Side-chain substitutions at the interface of a nanobody and a DUF3558 protein

The target is a DUF3558 domain-containing protein from Amycolatopsis, with the sequence: MDPCSLLDPADRSTAGLNVLGVAKEINGARACDWTVPATFGVTITVDERNGLADLEVARKTATKTKVGGRDALKVADKKAADGTCAVLLGMGEKASVQIDVSNTNFTDTPLACERAVTVAGLAEPKLP

The starting binder is a 124-residue nanobody (VHH), with the sequence: EVQLVESGGGLVQPGGSLRLSCAASGRTSGVRYMGWYRQAPGKGRELVAGINGFGTLTGYADSVKGRFTISRDNAKNTLYLQMNSLRPEDTAVYYCAFRFSYARPKGGPPSEYWGQGTLVTVSS

Modelled complex:
Amino acid sequence: MDPCSLLDPADRSTAGLNVLGVAKEINGARACDWTVPATFGVTITVDERNGLADLEVARKTATKTKVGGRDALKVADKKAADGTCAVLLGMGEKASVQIDVSNTNFTDTPLACERAVTVAGLAEPKLP
Amino acid sequence: EVQLVESGGGLVQPGGSLRLSCAASGRTSGVRYMGWYRQAPGKGRELVAGINGFGTLTGYADSVKGRFTISRDNAKNTLYLQMNSLRPEDTAVYYCAFRFSYARPKGGPPSEYWGQGTLVTVSS
Repeated sequence: MDPCSLLDPADRSTAGLNVLGVAKEINGARACDWTVPATFGVTITVDERNGLADLEVARKTATKTKVGGRDALKVADKKAADGTCAVLLGMGEKASVQIDVSNTNFTDTPLACERAVTVAGLAEPKLP
Repeated sequence: EVQLVESGGGLVQPGGSLRLSCAASGRTSGVRYMGWYRQAPGKGRELVAGINGFGTLTGYADSVKGRFTISRDNAKNTLYLQMNSLRPEDTAVYYCAFRFSYARPKGGPPSEYWGQGTLVTVSS
């Protein structure tokens, strides 16, 4: 699965990502990076080895939620106050998708989480 | 296994400069975020500067913008913090951290690693 295909041009406009995605690999997993210079970035990674039940979040704030009826986790480290947030989407029992958002404004972790949820909602319909 | 070792701290006068290094050993492919944190006596740990795993986005605490620069040398597997125009309120133990994922496989390796810290003292 190509992570860069998970956001079409309309989705990118909705998410404030008026930039082209750049294909990346993270430790053998396919990923896509969208960076809005000096503002924020989004990385989507497809993990074909671990479903949500195979993962744990140590010493971080994790909230179980749903995205389009799909099981999801929203993860931020409120104590670190680093302007980052992730949403993990289940993709069957053995796979998952991770959406990471980083803001340059460290004090606005809530915005990073809003962006992560928005991107997750746009990407989810493209998942099997 | 990843190990992080900070160096470059010391005693410096106000207005001076220091360059901190964080040497990483082991496999660092897959790192998603790297940062420099500091902790002054009796205070909580705060993020000072961060850089994403691809090096495409950097961020700074307001208190250090324009004075500090984070950078990474992938060939040397080292994260740097250039600190200029140092002030007494910059006095702290500085730590580097590498984060690989918010979530990790159950029973797998740690999702983040921290160095031991290096002391920076800014005093007349």

Numbering is sequential along each chain and follows no antibody scheme. Nothing here is assayed: all structures and effects on binding are a model's predictions.

The site spans several target strands and their neighbouring loops. In the starting complex, the binder's CDR2 rests F54 against target K24, I26, D33 and T43, and L57 against a patch around target F40. CDR3 runs along target residues 53 to 56, while binder R32 and R99 pair with target D100 and D82, respectively. Each trial alters the best design so far, called the parent.

In trial 1, Y33L in CDR1 is predicted to make the binder hold the target more tightly. The tyrosine lies against target T84, whereas the leucine meets D82. Binder R32 also leaves target I26, T45 and D100 to pair with D82, and binder S29 gains hydrogen bonds to target N27. The benefit may therefore come from the smaller side chain letting CDR1 resettle. The substitution is carried forward.

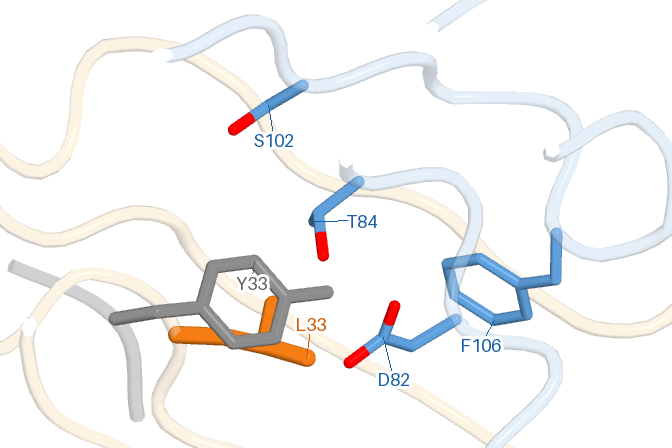
Y33L is shown with the old side chain in gray, the new one in orange, and target D82, T84, S102 and F106 in blue. Only one of the repeated predictions is pictured each time, with dashes for its possible hydrogen bonds; the discussion ignores those that don't recur across predictions.

With Y102F in CDR3, trial 2, predicted binding holds steady. The ring keeps its contacts with target V75, A76, T84, C85 and A86, but the hydrogen bonds to D77 and T84 disappear. The hydroxyl thus seems to add little net benefit, and the parent is retained.

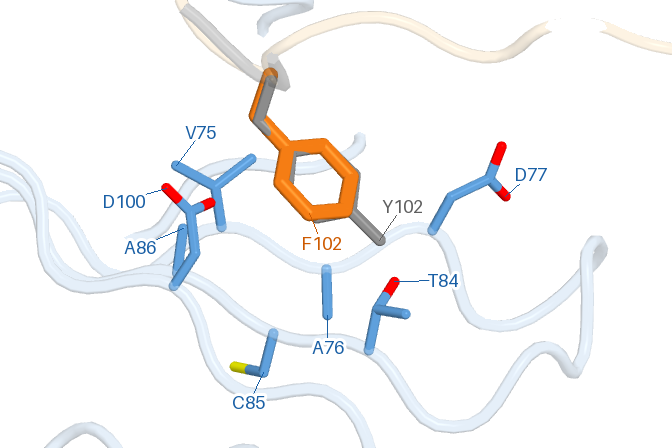
Y102F is shown among target V75, A76, D77, T84 and A86.

For L57I in CDR2, trial 3, computed binding is essentially unchanged from the parent. Leucine touches target T35, A38, F40, S102 and T104, while its β-branched isomer reaches only F40 and T104. Nonpolar contact with that part of the patch may be sufficient. Leucine stays.

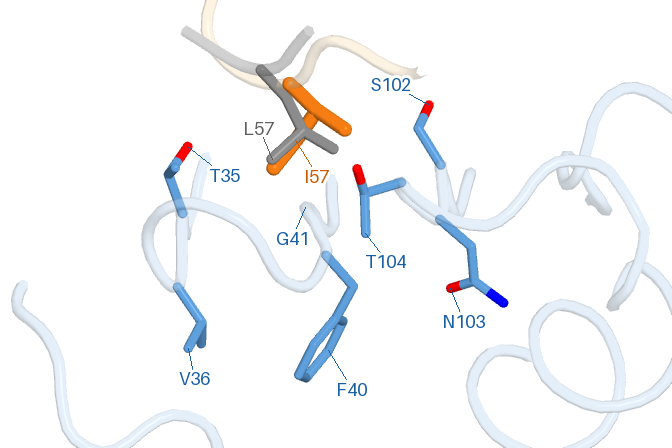
L57I is shown with target T35, F40, S102 and T104.

In trial 4, F54Q in CDR2 is predicted to loosen binding. Glutamine keeps contact with target D33 and forms a hydrogen bond to T43, but gives up K24 and I26. The polar bond apparently cannot replace a ring lying against the nonpolar parts of those side chains, and the substitution is dropped.

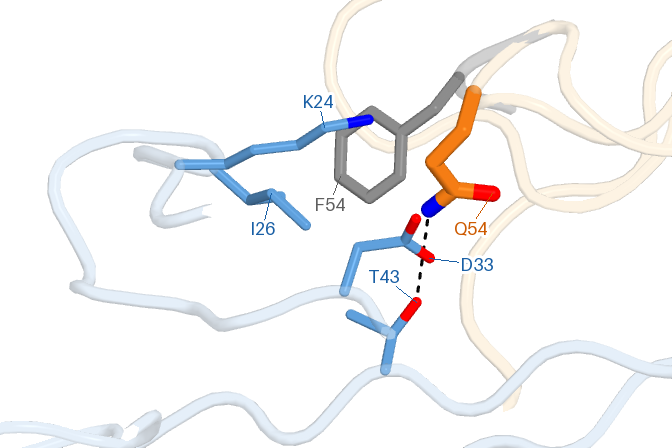
F54Q is shown with target K24, I26, D33 and T43.

With G59W in CDR2, trial 5, modelled binding weakens sharply. Glycine only grazes target T104 and F106; tryptophan presses against both and against S102. Elsewhere, binder S29 and Y102 lose hydrogen bonds to the target backbone at N27 and D77. The bulky indole may push the surfaces out of register despite its added contact. Glycine is kept.

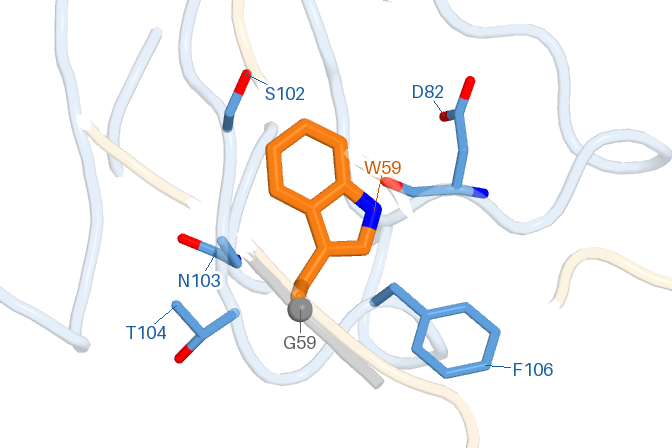
G59W is shown beside target S102, T104 and F106.

For T58S in CDR2, trial 6, predicted binding matches that of the parent. Either residue merely brushes target T104, so the deleted methyl group probably has little role at the interface. The parent stands.

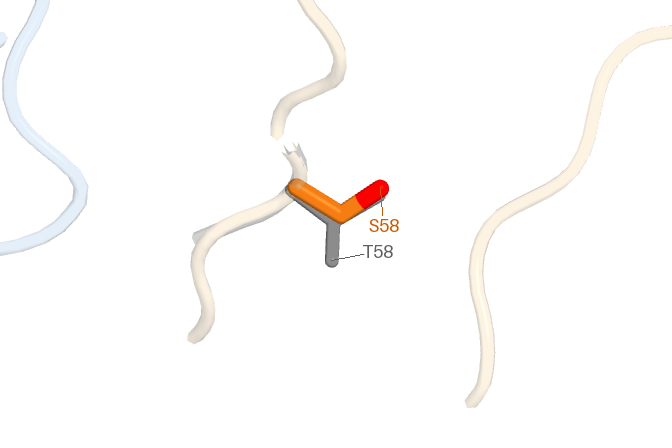
T58S is shown with no target residue near enough to be drawn.

In trial 7, E112Y in CDR3 is predicted to tighten binding. The glutamate has no stable target contact in the parent, and the tyrosine only skims A80 and D82. Binder R32, however, returns from target D82 and T84 to D100, binder R99 trades a salt bridge with target D77 for a hydrogen bond to T84, and binder Y102 gains a hydrogen bond to target D82. Removing a negative charge near this acidic surface may permit a better polar network. This design becomes the parent.

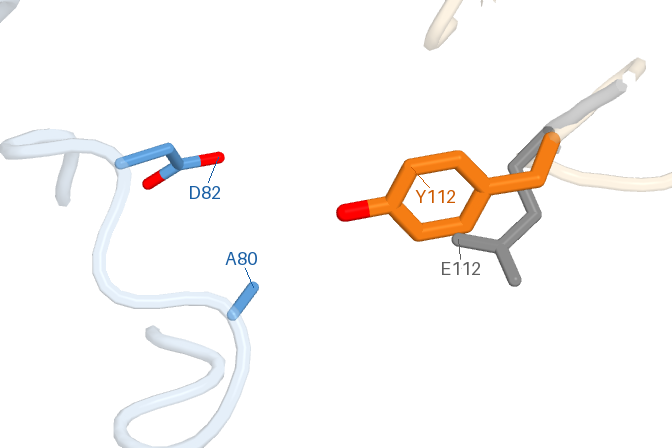
E112Y is shown with target A80 and D82.

With S29T in CDR1, trial 8, computed binding stays level. Threonine preserves the hydrogen bond to target N27 and adds another through its backbone, without evident benefit. Either small hydroxyl residue seems adequate, and serine remains.

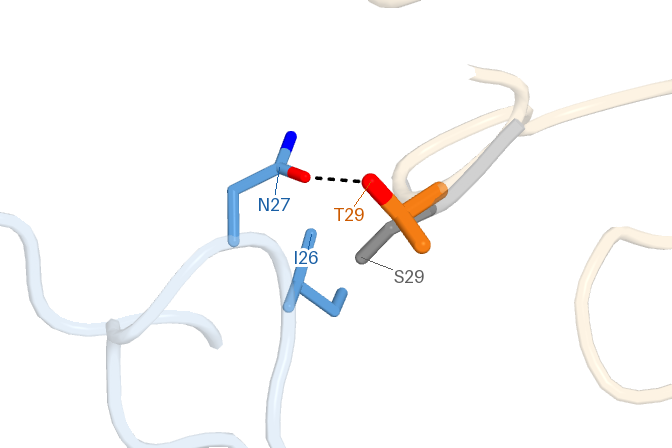
S29T is shown beside target I26 and N27.

For R99S in CDR3, trial 9, predicted binding is far weaker than the parent's. Arginine forms a salt bridge with target D82 and a hydrogen bond to T84, whereas the short serine makes no lasting contact. Binder R32 takes over those partners but abandons target D100, which suggests that one arginine cannot serve both acidic sites. The substitution is discarded.

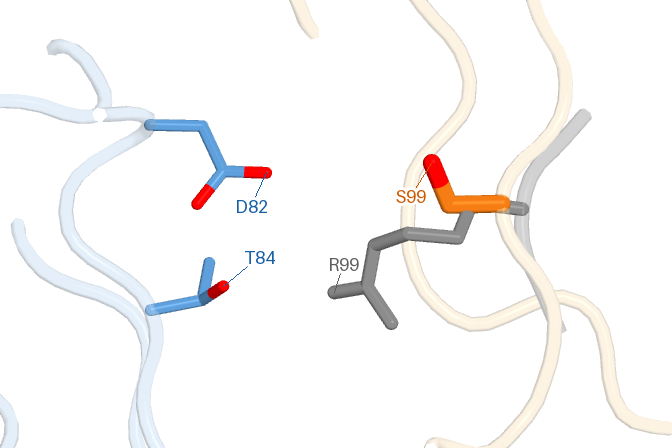
R99S is shown with target D82 and T84.

In trial 10, A103K in CDR3 is predicted to give looser binding. Alanine nestles against target L55 and L88, but lysine finds no stable partner, and the binder shifts on the target. New contacts form around target N105 and F106, while binder R99 loses its bond to target T84. A long, charged side chain probably cannot fit this small hydrophobic site, and alanine stays.

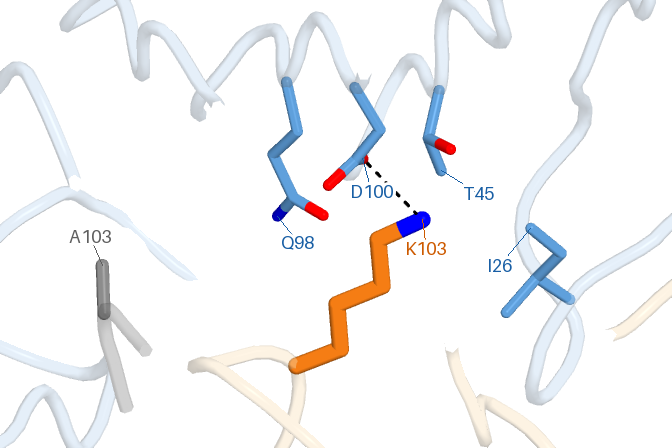
A103K is shown with the old binder laid onto the new pose, near target I26, T45, Q98 and D100.

With F54Y, trial 11, modelled binding weakens greatly. The ring still meets target K24 and D33 but loses I26 and T43. The added hydroxyl may displace a closely fitted ring, although the contacts do not explain so large a penalty. Phenylalanine is retained.

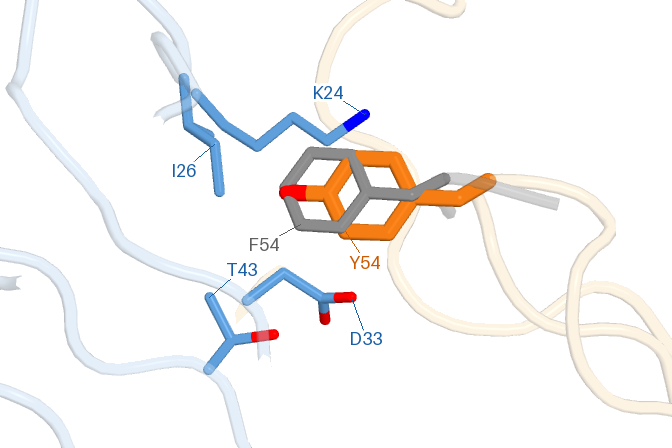
F54Y is shown among target K24, I26, D33 and T43.

For G107I in CDR3, trial 12, computed binding is about the same as the parent's. Isoleucine turns a glancing contact with target E56 into a fuller one, but among other adjustments binder K106 loses its hydrogen bond to the backbone of target A53. Gains and losses may cancel, and the parent is unchanged.

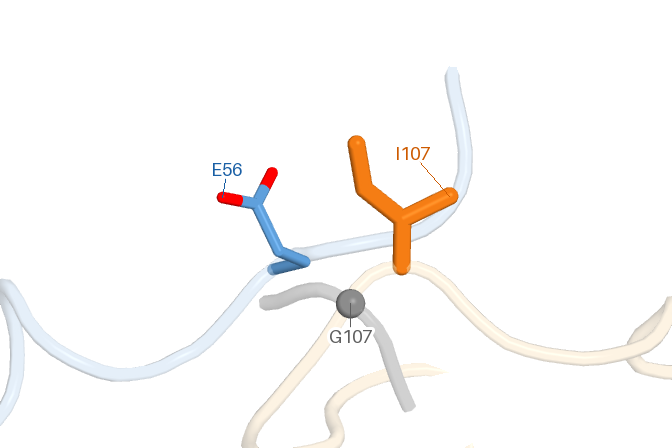
G107I is shown beside target E56.

In trial 13, Y102L is predicted to strengthen binding. The tyrosine in this parent touches target V75 and D77 and hydrogen-bonds to D82. Leucine forfeits that bond, keeps V75 and D77 and adds A76, while binder Y112 gains a hydrogen bond to target D77. Together with Y102F, this suggests that nonpolar fit matters more here than a hydroxyl or an aromatic ring. The substitution is carried forward.

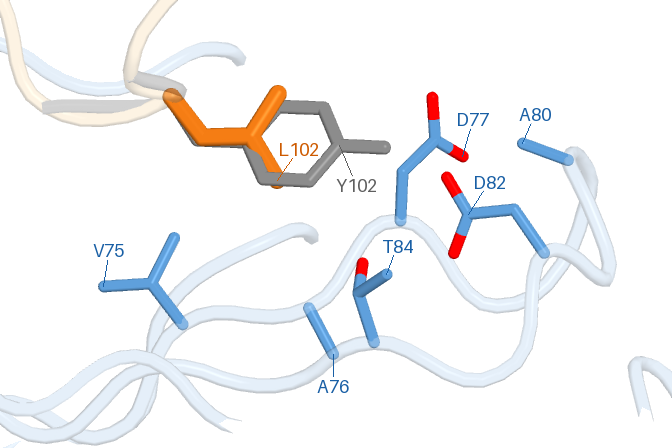
Y102L is shown with target V75, A76, D77 and D82.

With R99Q, trial 14, predicted binding falls steeply. Glutamine scarcely reaches target D82 and T84, replacing neither the salt bridge nor the hydrogen bond. Polarity without arginine's length and charge appears insufficient, so the parent is kept.

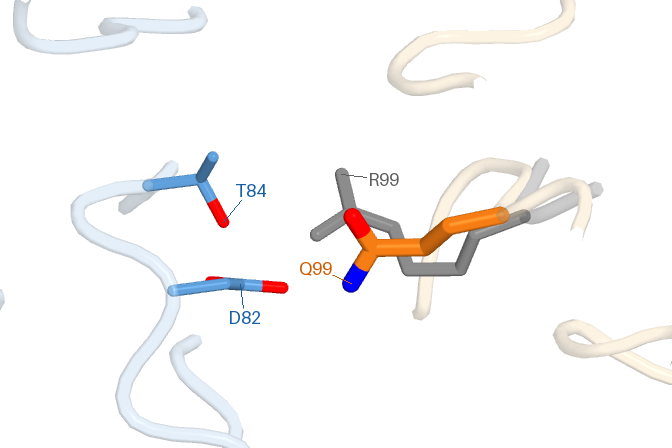
R99Q is shown near target D82 and T84.

For R99E, trial 15, computed binding is much weaker than the parent's. The bonds to target D82 and T84 are lost, and a carboxylate now sits close to that of D82, probably turning attraction into repulsion. Arginine remains.

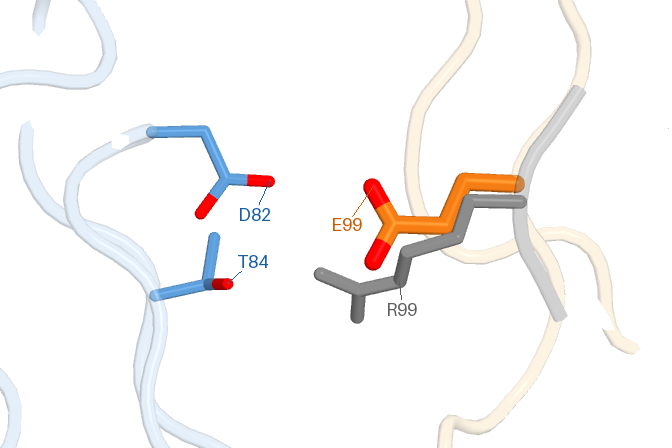
R99E is shown beside target D82 and T84.

In trial 16, L57T is predicted to make the binder hold the target more loosely. Threonine hydrogen-bonds to target T35 but surrenders leucine's contacts with A38, F40, S102 and T104. Since isoleucine is tolerated in an earlier parent, lost nonpolar surface is a likelier cause than β-branching. The substitution is not adopted.

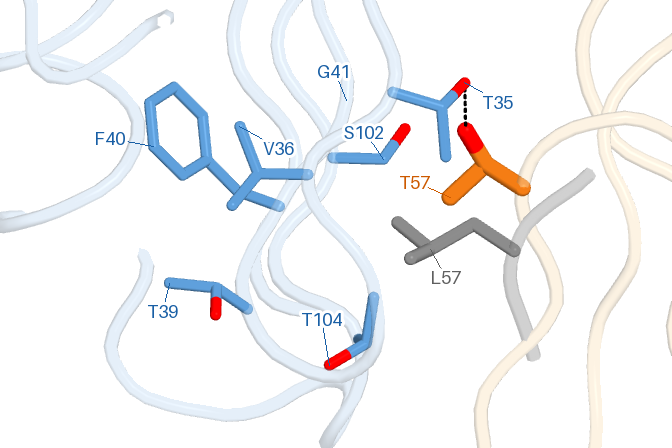
L57T is shown among target T35, F40, S102 and T104.

With S101R in CDR3, trial 17, modelled binding holds steady. Arginine keeps the hydrogen bond to target Q98 and adds a salt bridge with D47, while binder R104 pairs with target E56. The cost of desolvating and ordering these long side chains may offset the new attraction. Serine is kept.

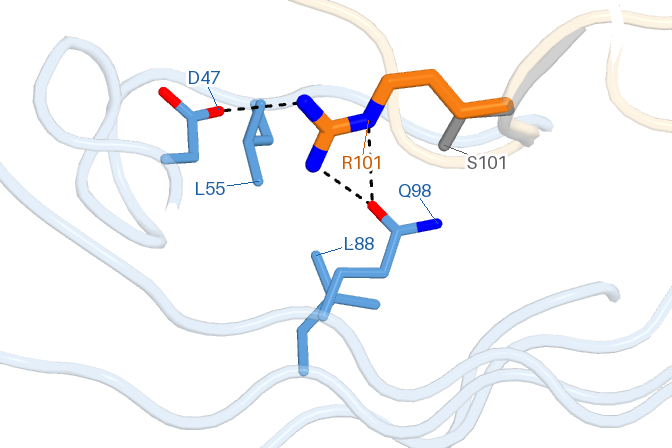
S101R is shown with target D47, L55, L88 and Q98.

The best design overall is Y33L/Y102L/E112Y, from trial 13, which is predicted to bind far better than the starting nanobody. Its sequence is: EVQLVESGGGLVQPGGSLRLSCAASGRTSGVRLMGWYRQAPGKGRELVAGINGFGTLTGYADSVKGRFTISRDNAKNTLYLQMNSLRPEDTAVYYCAFRFSLARPKGGPPSYYWGQGTLVTVSS

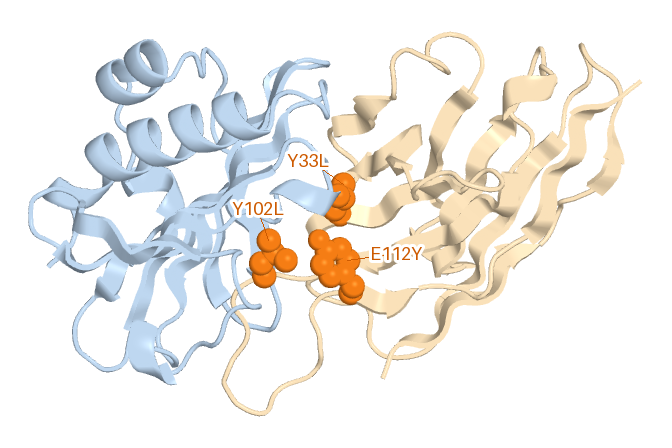
The final complex is shown with the target in pale blue, the binder in pale orange, and the side chains of Y33L/Y102L/E112Y as orange spheres.

For this target, the predictions favor an arginine at binder position 99 to engage target D82 and T84, supported by closely fitted nonpolar side chains. These are phenylalanine at 54 against target K24, I26, D33 and T43, leucine or isoleucine at 57 against target F40 and T104, and a small residue such as alanine at 103 against target L55 and L88. Around target residues 75 to 82, they prefer leucine to tyrosine at binder positions 33 and 102, and tyrosine to glutamate at 112. The modelled interface also includes the salt bridge from binder R32 to target D100 and backbone hydrogen bonds from binder R104 and K106 to target E56 and D54, although no trial substitutes these residues.

The predictions disfavor a neutral or acidic residue at binder position 99, polar groups at 54 or 57, tryptophan at 59 and lysine at 103. Extra contacts at 29, 101 and 107 bring no clear computed gain, so an added hydrogen bond, salt bridge or nonpolar contact is not by itself a reason to expect tighter binding.